# Side-chain substitutions in a minibinder against a Corynebacterium MerR-type protein

The target was an HTH merR-type domain-containing protein from Corynebacterium, possibly one domain of it: MKISEVAAAAGCSVRSVRHLHESGAVAEPARTSGNYREYSINDLAAVVRARALIDAGVPIADVATEDTAAVVERALAQLDGRIAHLQQQRKRLAMLAANPSGAPEDIRQALRGVFTDPQALQRELDAWDLMALTGVATAATWDQLRANLNDPECITAARAAGQLWEDLGEMRPRNCQVAETASRFRELLPHGLLRGVLSTLQAGDVPLSVHDVPTRGAQRVVLQALAEGFDG

The starting design was a 75-residue minibinder: MKKKEKAKKILDEFEKSMKKALKKAKKKGDKELAFEIFMLFIYALLQVARENGMELSEVIKYFRRYLSVFKSVMS

The site combined a hydrophobic surface, including target W128, L130, M131, L194 and L198, with a charged edge at R123, E124 and D126. The binder lay across it with its second and third helices, the third also reaching the target loop around G204 and L208. Below, residues numbered up to 75 are the binder's, and all higher numbers are the target's.

Every structure here, and every gain, loss or tie, was a computational estimate rather than a measurement. Each mutant was built from and compared with the incumbent, the best design up to that point.

## E32I, L40F, G53D and L56F

The first mutant combined E to I at position 32, L to F at 40, G to D at 53 and L to F at 56. It ranked far worse. In the starting design, E32 had rested on target L198, L40 on W165 and F185, and L56 on L226, while G53 sat in a loop near F230. The phenylalanines may have crowded the interface, but the mutant could not be placed reliably enough to tell.

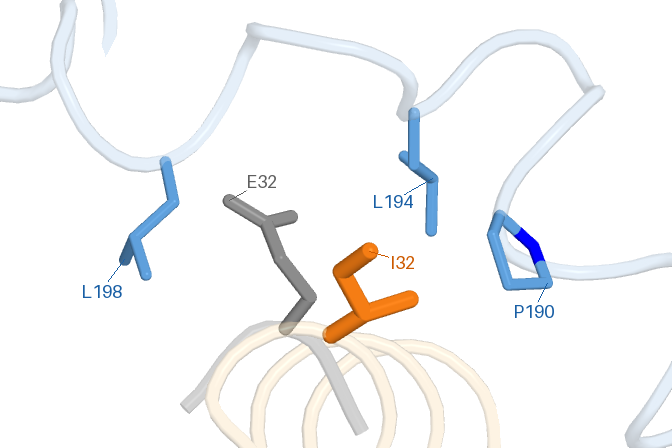
E to I at position 32, overlaid on the earlier pose near target P190, L194 and L198, with the old side chain gray, the new one orange and target residues blue. These views use one predicted model apiece and draw its polar contacts as dashes; the description keeps to bonds found in a majority of the models.

## M39F, K61Y and K71R

Changing M to F at position 39, K to Y at 61 and K to R at 71 was favored by the calculation, and this mutant became the incumbent. In the second helix, F39 kept methionine's contacts with target W128, M131 and L194 and added A127, suggesting that a ring filled this hydrophobic patch better. R71 hydrogen-bonded to the backbone of target Q202 instead of G204, while Y61 made no lasting contact. The binder shifted, loosening the packing of E32 and L56.

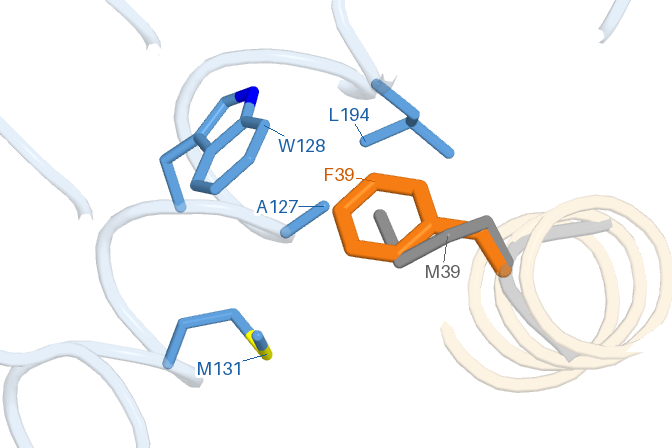
M to F at position 39 among target A127, W128, M131 and L194, with the old binder overlaid on the new pose.

## E32W

On its own, E to W at position 32 was strongly disfavored. The glutamate had only grazed target L194, G196 and L198, whereas tryptophan settled against L189 and P190 as the binder moved. Accommodating the large ring may have compromised the fit elsewhere.

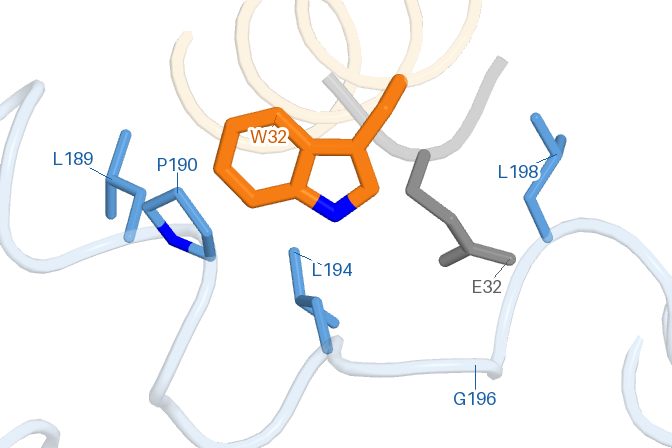
E to W at position 32, with target L189, P190, L194 and L198.

## E5M, K20R, E51Y and R64Y

With E to M at position 5, K to R at 20, E to Y at 51 and R to Y at 64, the design was expected to be a much weaker binder. Only position 64 touched the target. Its arginine had brushed V206 and L208, while tyrosine hydrogen-bonded to R92 and the backbone of T134. These added contacts did not explain the loss.

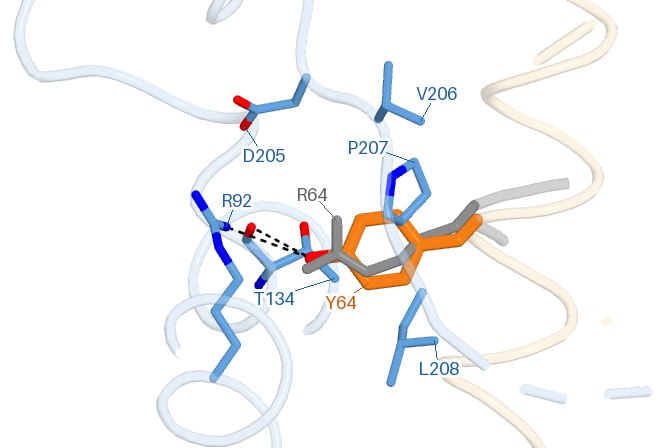
R to Y at position 64, with target R92, T134, V206 and L208.

## L33V and L46W

Pairing L to V at position 33 with L to W at 46 gave a mutant that ranked worse. V33 lost a light touch on target R186. W46 hydrogen-bonded to the backbone of D126 and traded A127 for L130 in a shifted pose. Tryptophan may have been too bulky here, though its effect was not isolated.

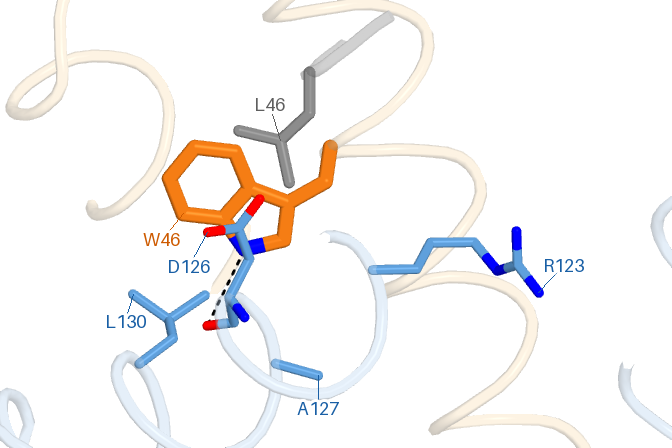
L to W at position 46, with target D126, A127 and L130.

## E13K, Y43F, Y61K and R71L

This mutant carried E to K at position 13, Y to F at 43, Y to K at 61 and R to L at 71. The calculation disfavored it heavily. F43 still lay against target R123, E124 and A127 but lacked the hydroxyl that had bonded to E124. L71 touched A203 and could not replace arginine's hydrogen bond to Q202. With positions 13 and 61 off the interface, those lost bonds were a plausible cause.

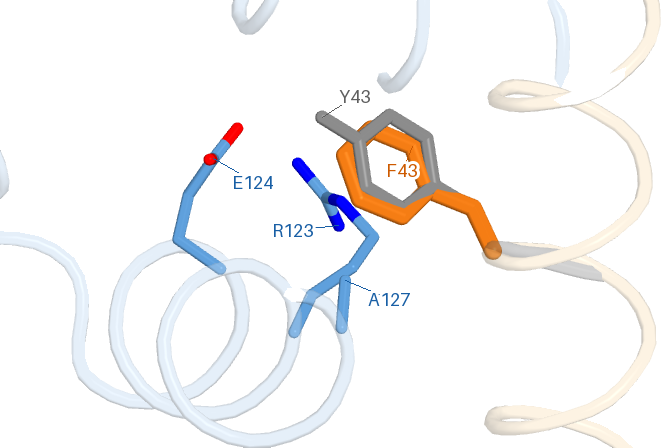
Y to F at position 43 beside target R123, E124 and A127, with the old binder overlaid on the new pose.

## F14Y and Y43K

Together, F to Y at position 14 and Y to K at 43 ranked better, and both were carried forward. K43 replaced tyrosine's hydrogen bond to target E124 with a salt bridge. As the binder shifted, Q47 met R123 and R71 gained a bond to the G204 backbone, although F39 left M131. Position 14 had no stable contact, so charge pairing was the likelier source of the gain.

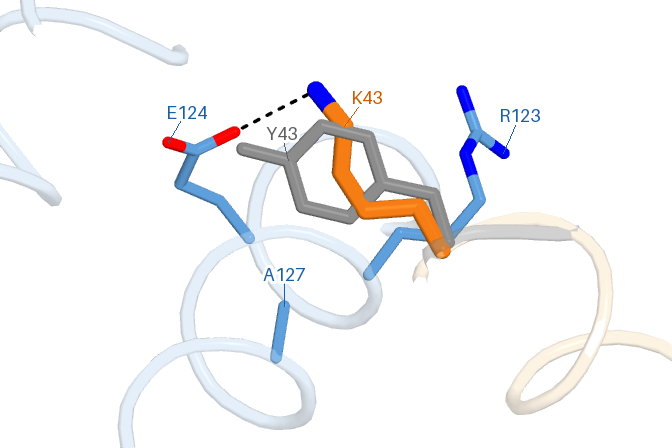
Y to K at position 43 beside target R123, E124 and A127, with the old binder overlaid on the new pose.

## Y61F and R64Q

Substituting Y to F at position 61 and R to Q at 64 left the ranking essentially unchanged, and the incumbent stayed. Glutamine preserved the hydrogen bond to the backbone of target L208 and leaned on V206, while F61 merely skimmed V210. A positive charge at 64 appeared dispensable.

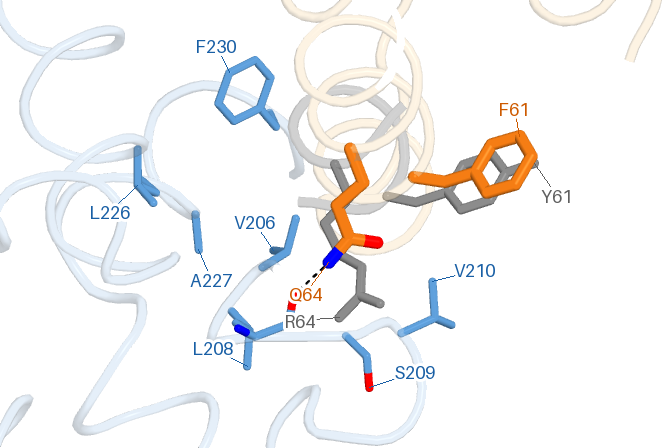
R to Q at position 64 and Y to F at 61, with target V206, L208, V210 and F230.

## E32L, F35L, L40V and E55H

Next came E to L at position 32, F to L at 35, L to V at 40 and E to H at 55. This mutant was predicted to bind more weakly. L32 gained packing around target P190 and V40 added L189, but L35 no longer reached L201, and H55 lost a faint contact with Q219. In the altered pose, K43 also stopped packing against E124. The new contacts apparently did not make up for those lost.

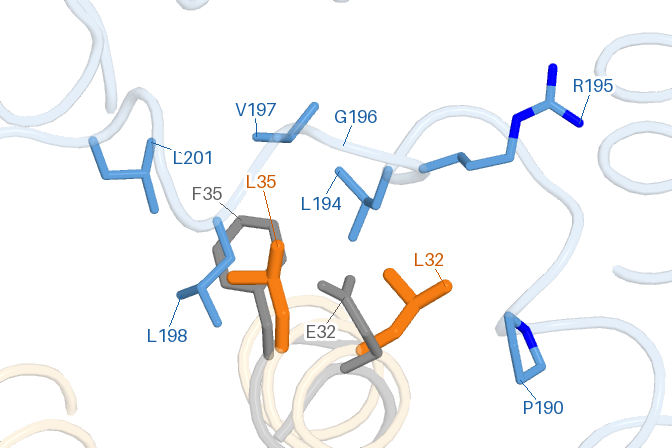
F to L at position 35 and E to L at 32, with target P190, L194, V197, L198 and L201.

## F63D, R64L and R65Q

Three neighboring substitutions, F to D at position 63, R to L at 64 and R to Q at 65, were disfavored as a group. F63 had spanned target L130, M131, T134 and V136, whereas aspartate kept only L130, probably a poor partner for a charged group. The mutant also gave up R64's hydrogen bond to L208 and R65's contact with F230, so the cost may have been shared.

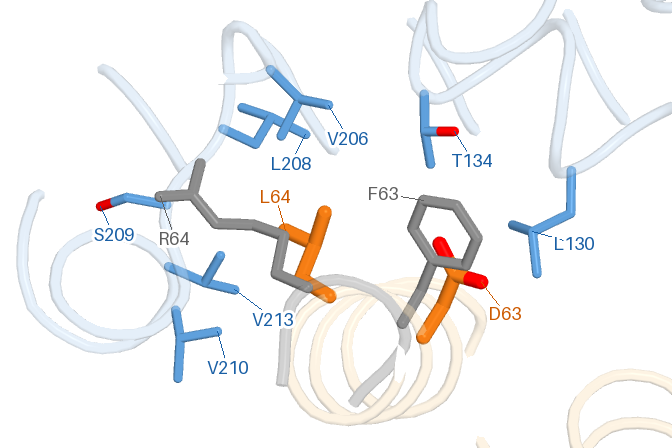
R to L at position 64 and F to D at 63, with target L130, T134, V206 and L208.

## F63M

The single substitution F to M at position 63 ranked worse. Methionine held on to target L130 and T134 but lost M131 and V136, and the binder moved. Hydrophobicity alone seemed insufficient, with the broad ring covering this surface better than a flexible chain.

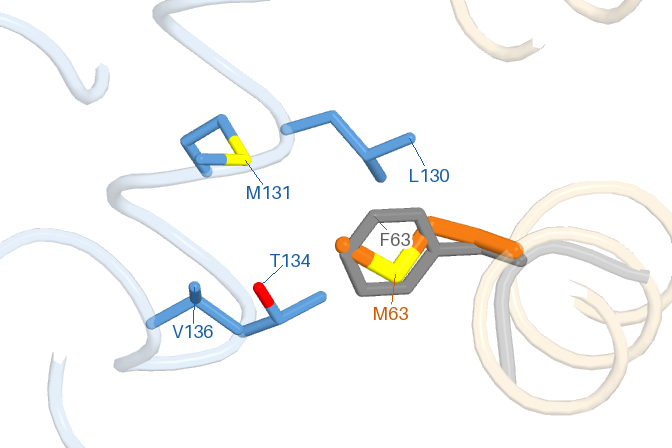
F to M at position 63 among target L130, M131, T134 and V136, with the old binder overlaid on the new pose.

## L46V

Changing L to V at position 46 produced what was expected to be a stronger binder, and it took over as the incumbent. Leucine had touched target D126, A127 and L130, while valine sat against R123 and D126. Binder I42 now reached A127 and V59 reached L130, suggesting that the shorter side chain made room for its neighbors to pack.

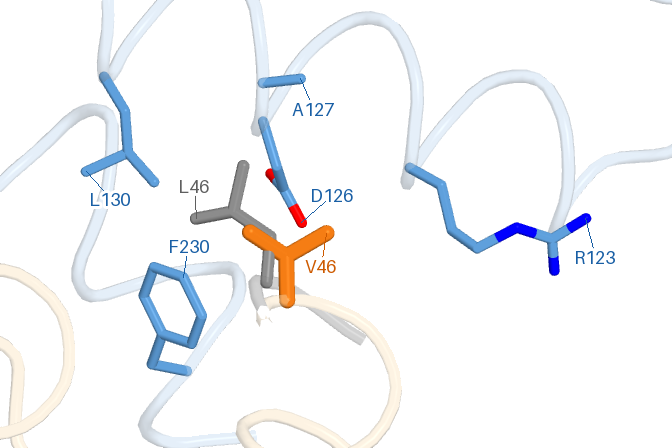
L to V at position 46, with target R123, D126, A127 and L130.

## K43M, V46L, I60A and L67N

A mutant with K to M at position 43, V to L at 46, I to A at 60 and L to N at 67 ranked far below the incumbent. Uncharged M43 lost the salt bridge to target E124, L46 turned toward L130 and D212, and the contacts made by L33, I42 and V59 disappeared. Position 60 moved from L133 to L208, while 67 remained peripheral. Losing the charge pair and restoring bulk at 46 may both have hurt.

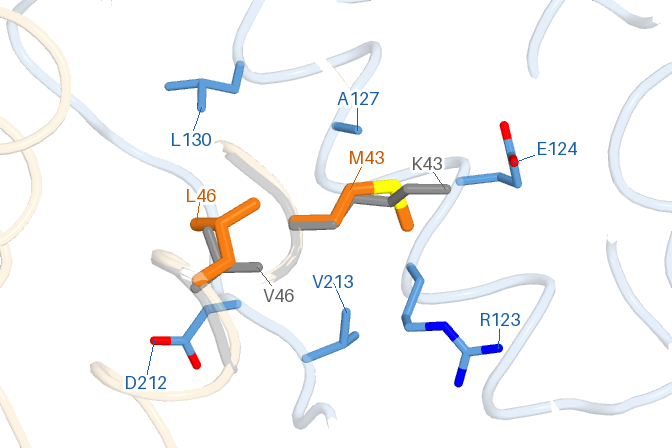
V to L at position 46 and K to M at 43 near target R123, E124, L130 and D212, with the old binder overlaid on the new pose.

## K8F, E36A, V46A and R64N

The combination of K to F at position 8, E to A at 36, V to A at 46 and R to N at 64 was favored, and all four were kept. A36 retained target L189 and exchanged L194 for P190, plausibly helping by removing a charge from hydrophobic surroundings. A46 touched only D126, against which binder R50 now also packed. N64 lost the hydrogen bond to L208, and F8 stayed off the interface. No one substitution could be given the credit.

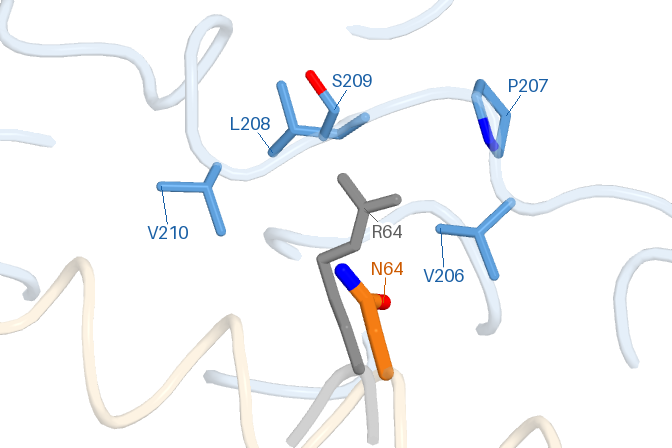
R to N at position 64, with the target loop from V206 to V210.

## F39L

Made alone, F to L at position 39 ranked worse. Leucine kept target L194 and picked up M131 but lost A127 and W128, while binder A36 slipped off P190. This supported the idea that an aromatic ring suited the patch beside W128.

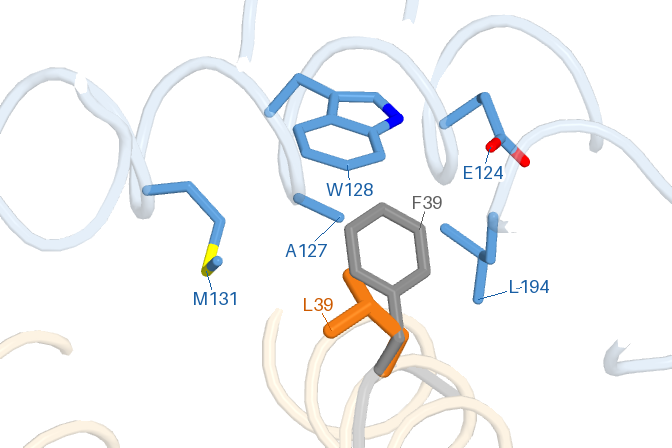
F to L at position 39, with target A127, W128, M131 and L194.

## The final design

The best design was the incumbent that had acquired F8, A36, A46 and N64: MKKKEKAFKILDEYEKSMKKALKKAKKKGDKELAFAIFFLFIKALAQVARENGMELSEVIYYFNRYLSVFRSVMS

It also inherited Y14, F39, K43, Y61 and R71. It ranked far better than the starting design, and its interface was predicted with confidence.

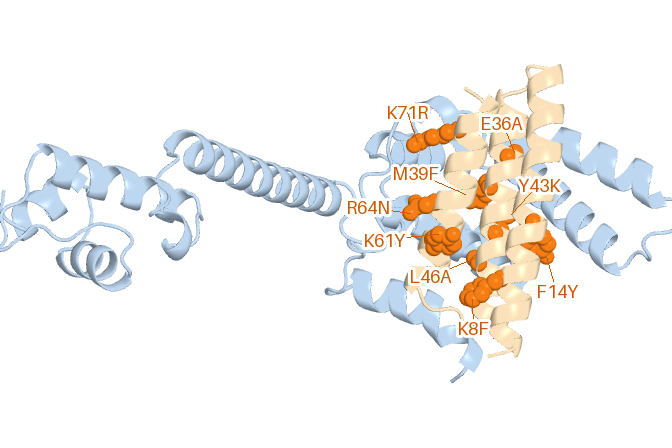
The final complex, with the target pale blue, the binder pale orange and side chains that differ from the start as orange spheres.

## What this target wants from a binder

The predictions favored an aromatic core: binder F39 against target A127, W128 and L194, and F63 across L130, M131, T134 and V136. A nonaromatic replacement at either was enough to lower the ranking. F35, L40 and F70 extended the hydrophobic face, though none was tested alone.

At the charged edge, the favored designs paired binder K43 with target E124 and R50 with D126, leaving a small valine or alanine at 46 between them. They also had R71 donating hydrogen bonds to the target's loop backbone. Alanine at 36 and a neutral amide at 64 were compatible with a good ranking, although the evidence came only from combined substitutions.

The calculations argued against tryptophan at 32, and every other mutant with a hydrophobic residue there also lost ground. So did those that added bulk at 46 or left position 43 unable to bond with E124. Several of these made new contacts, so a substitution was best judged by what happened across the whole interface.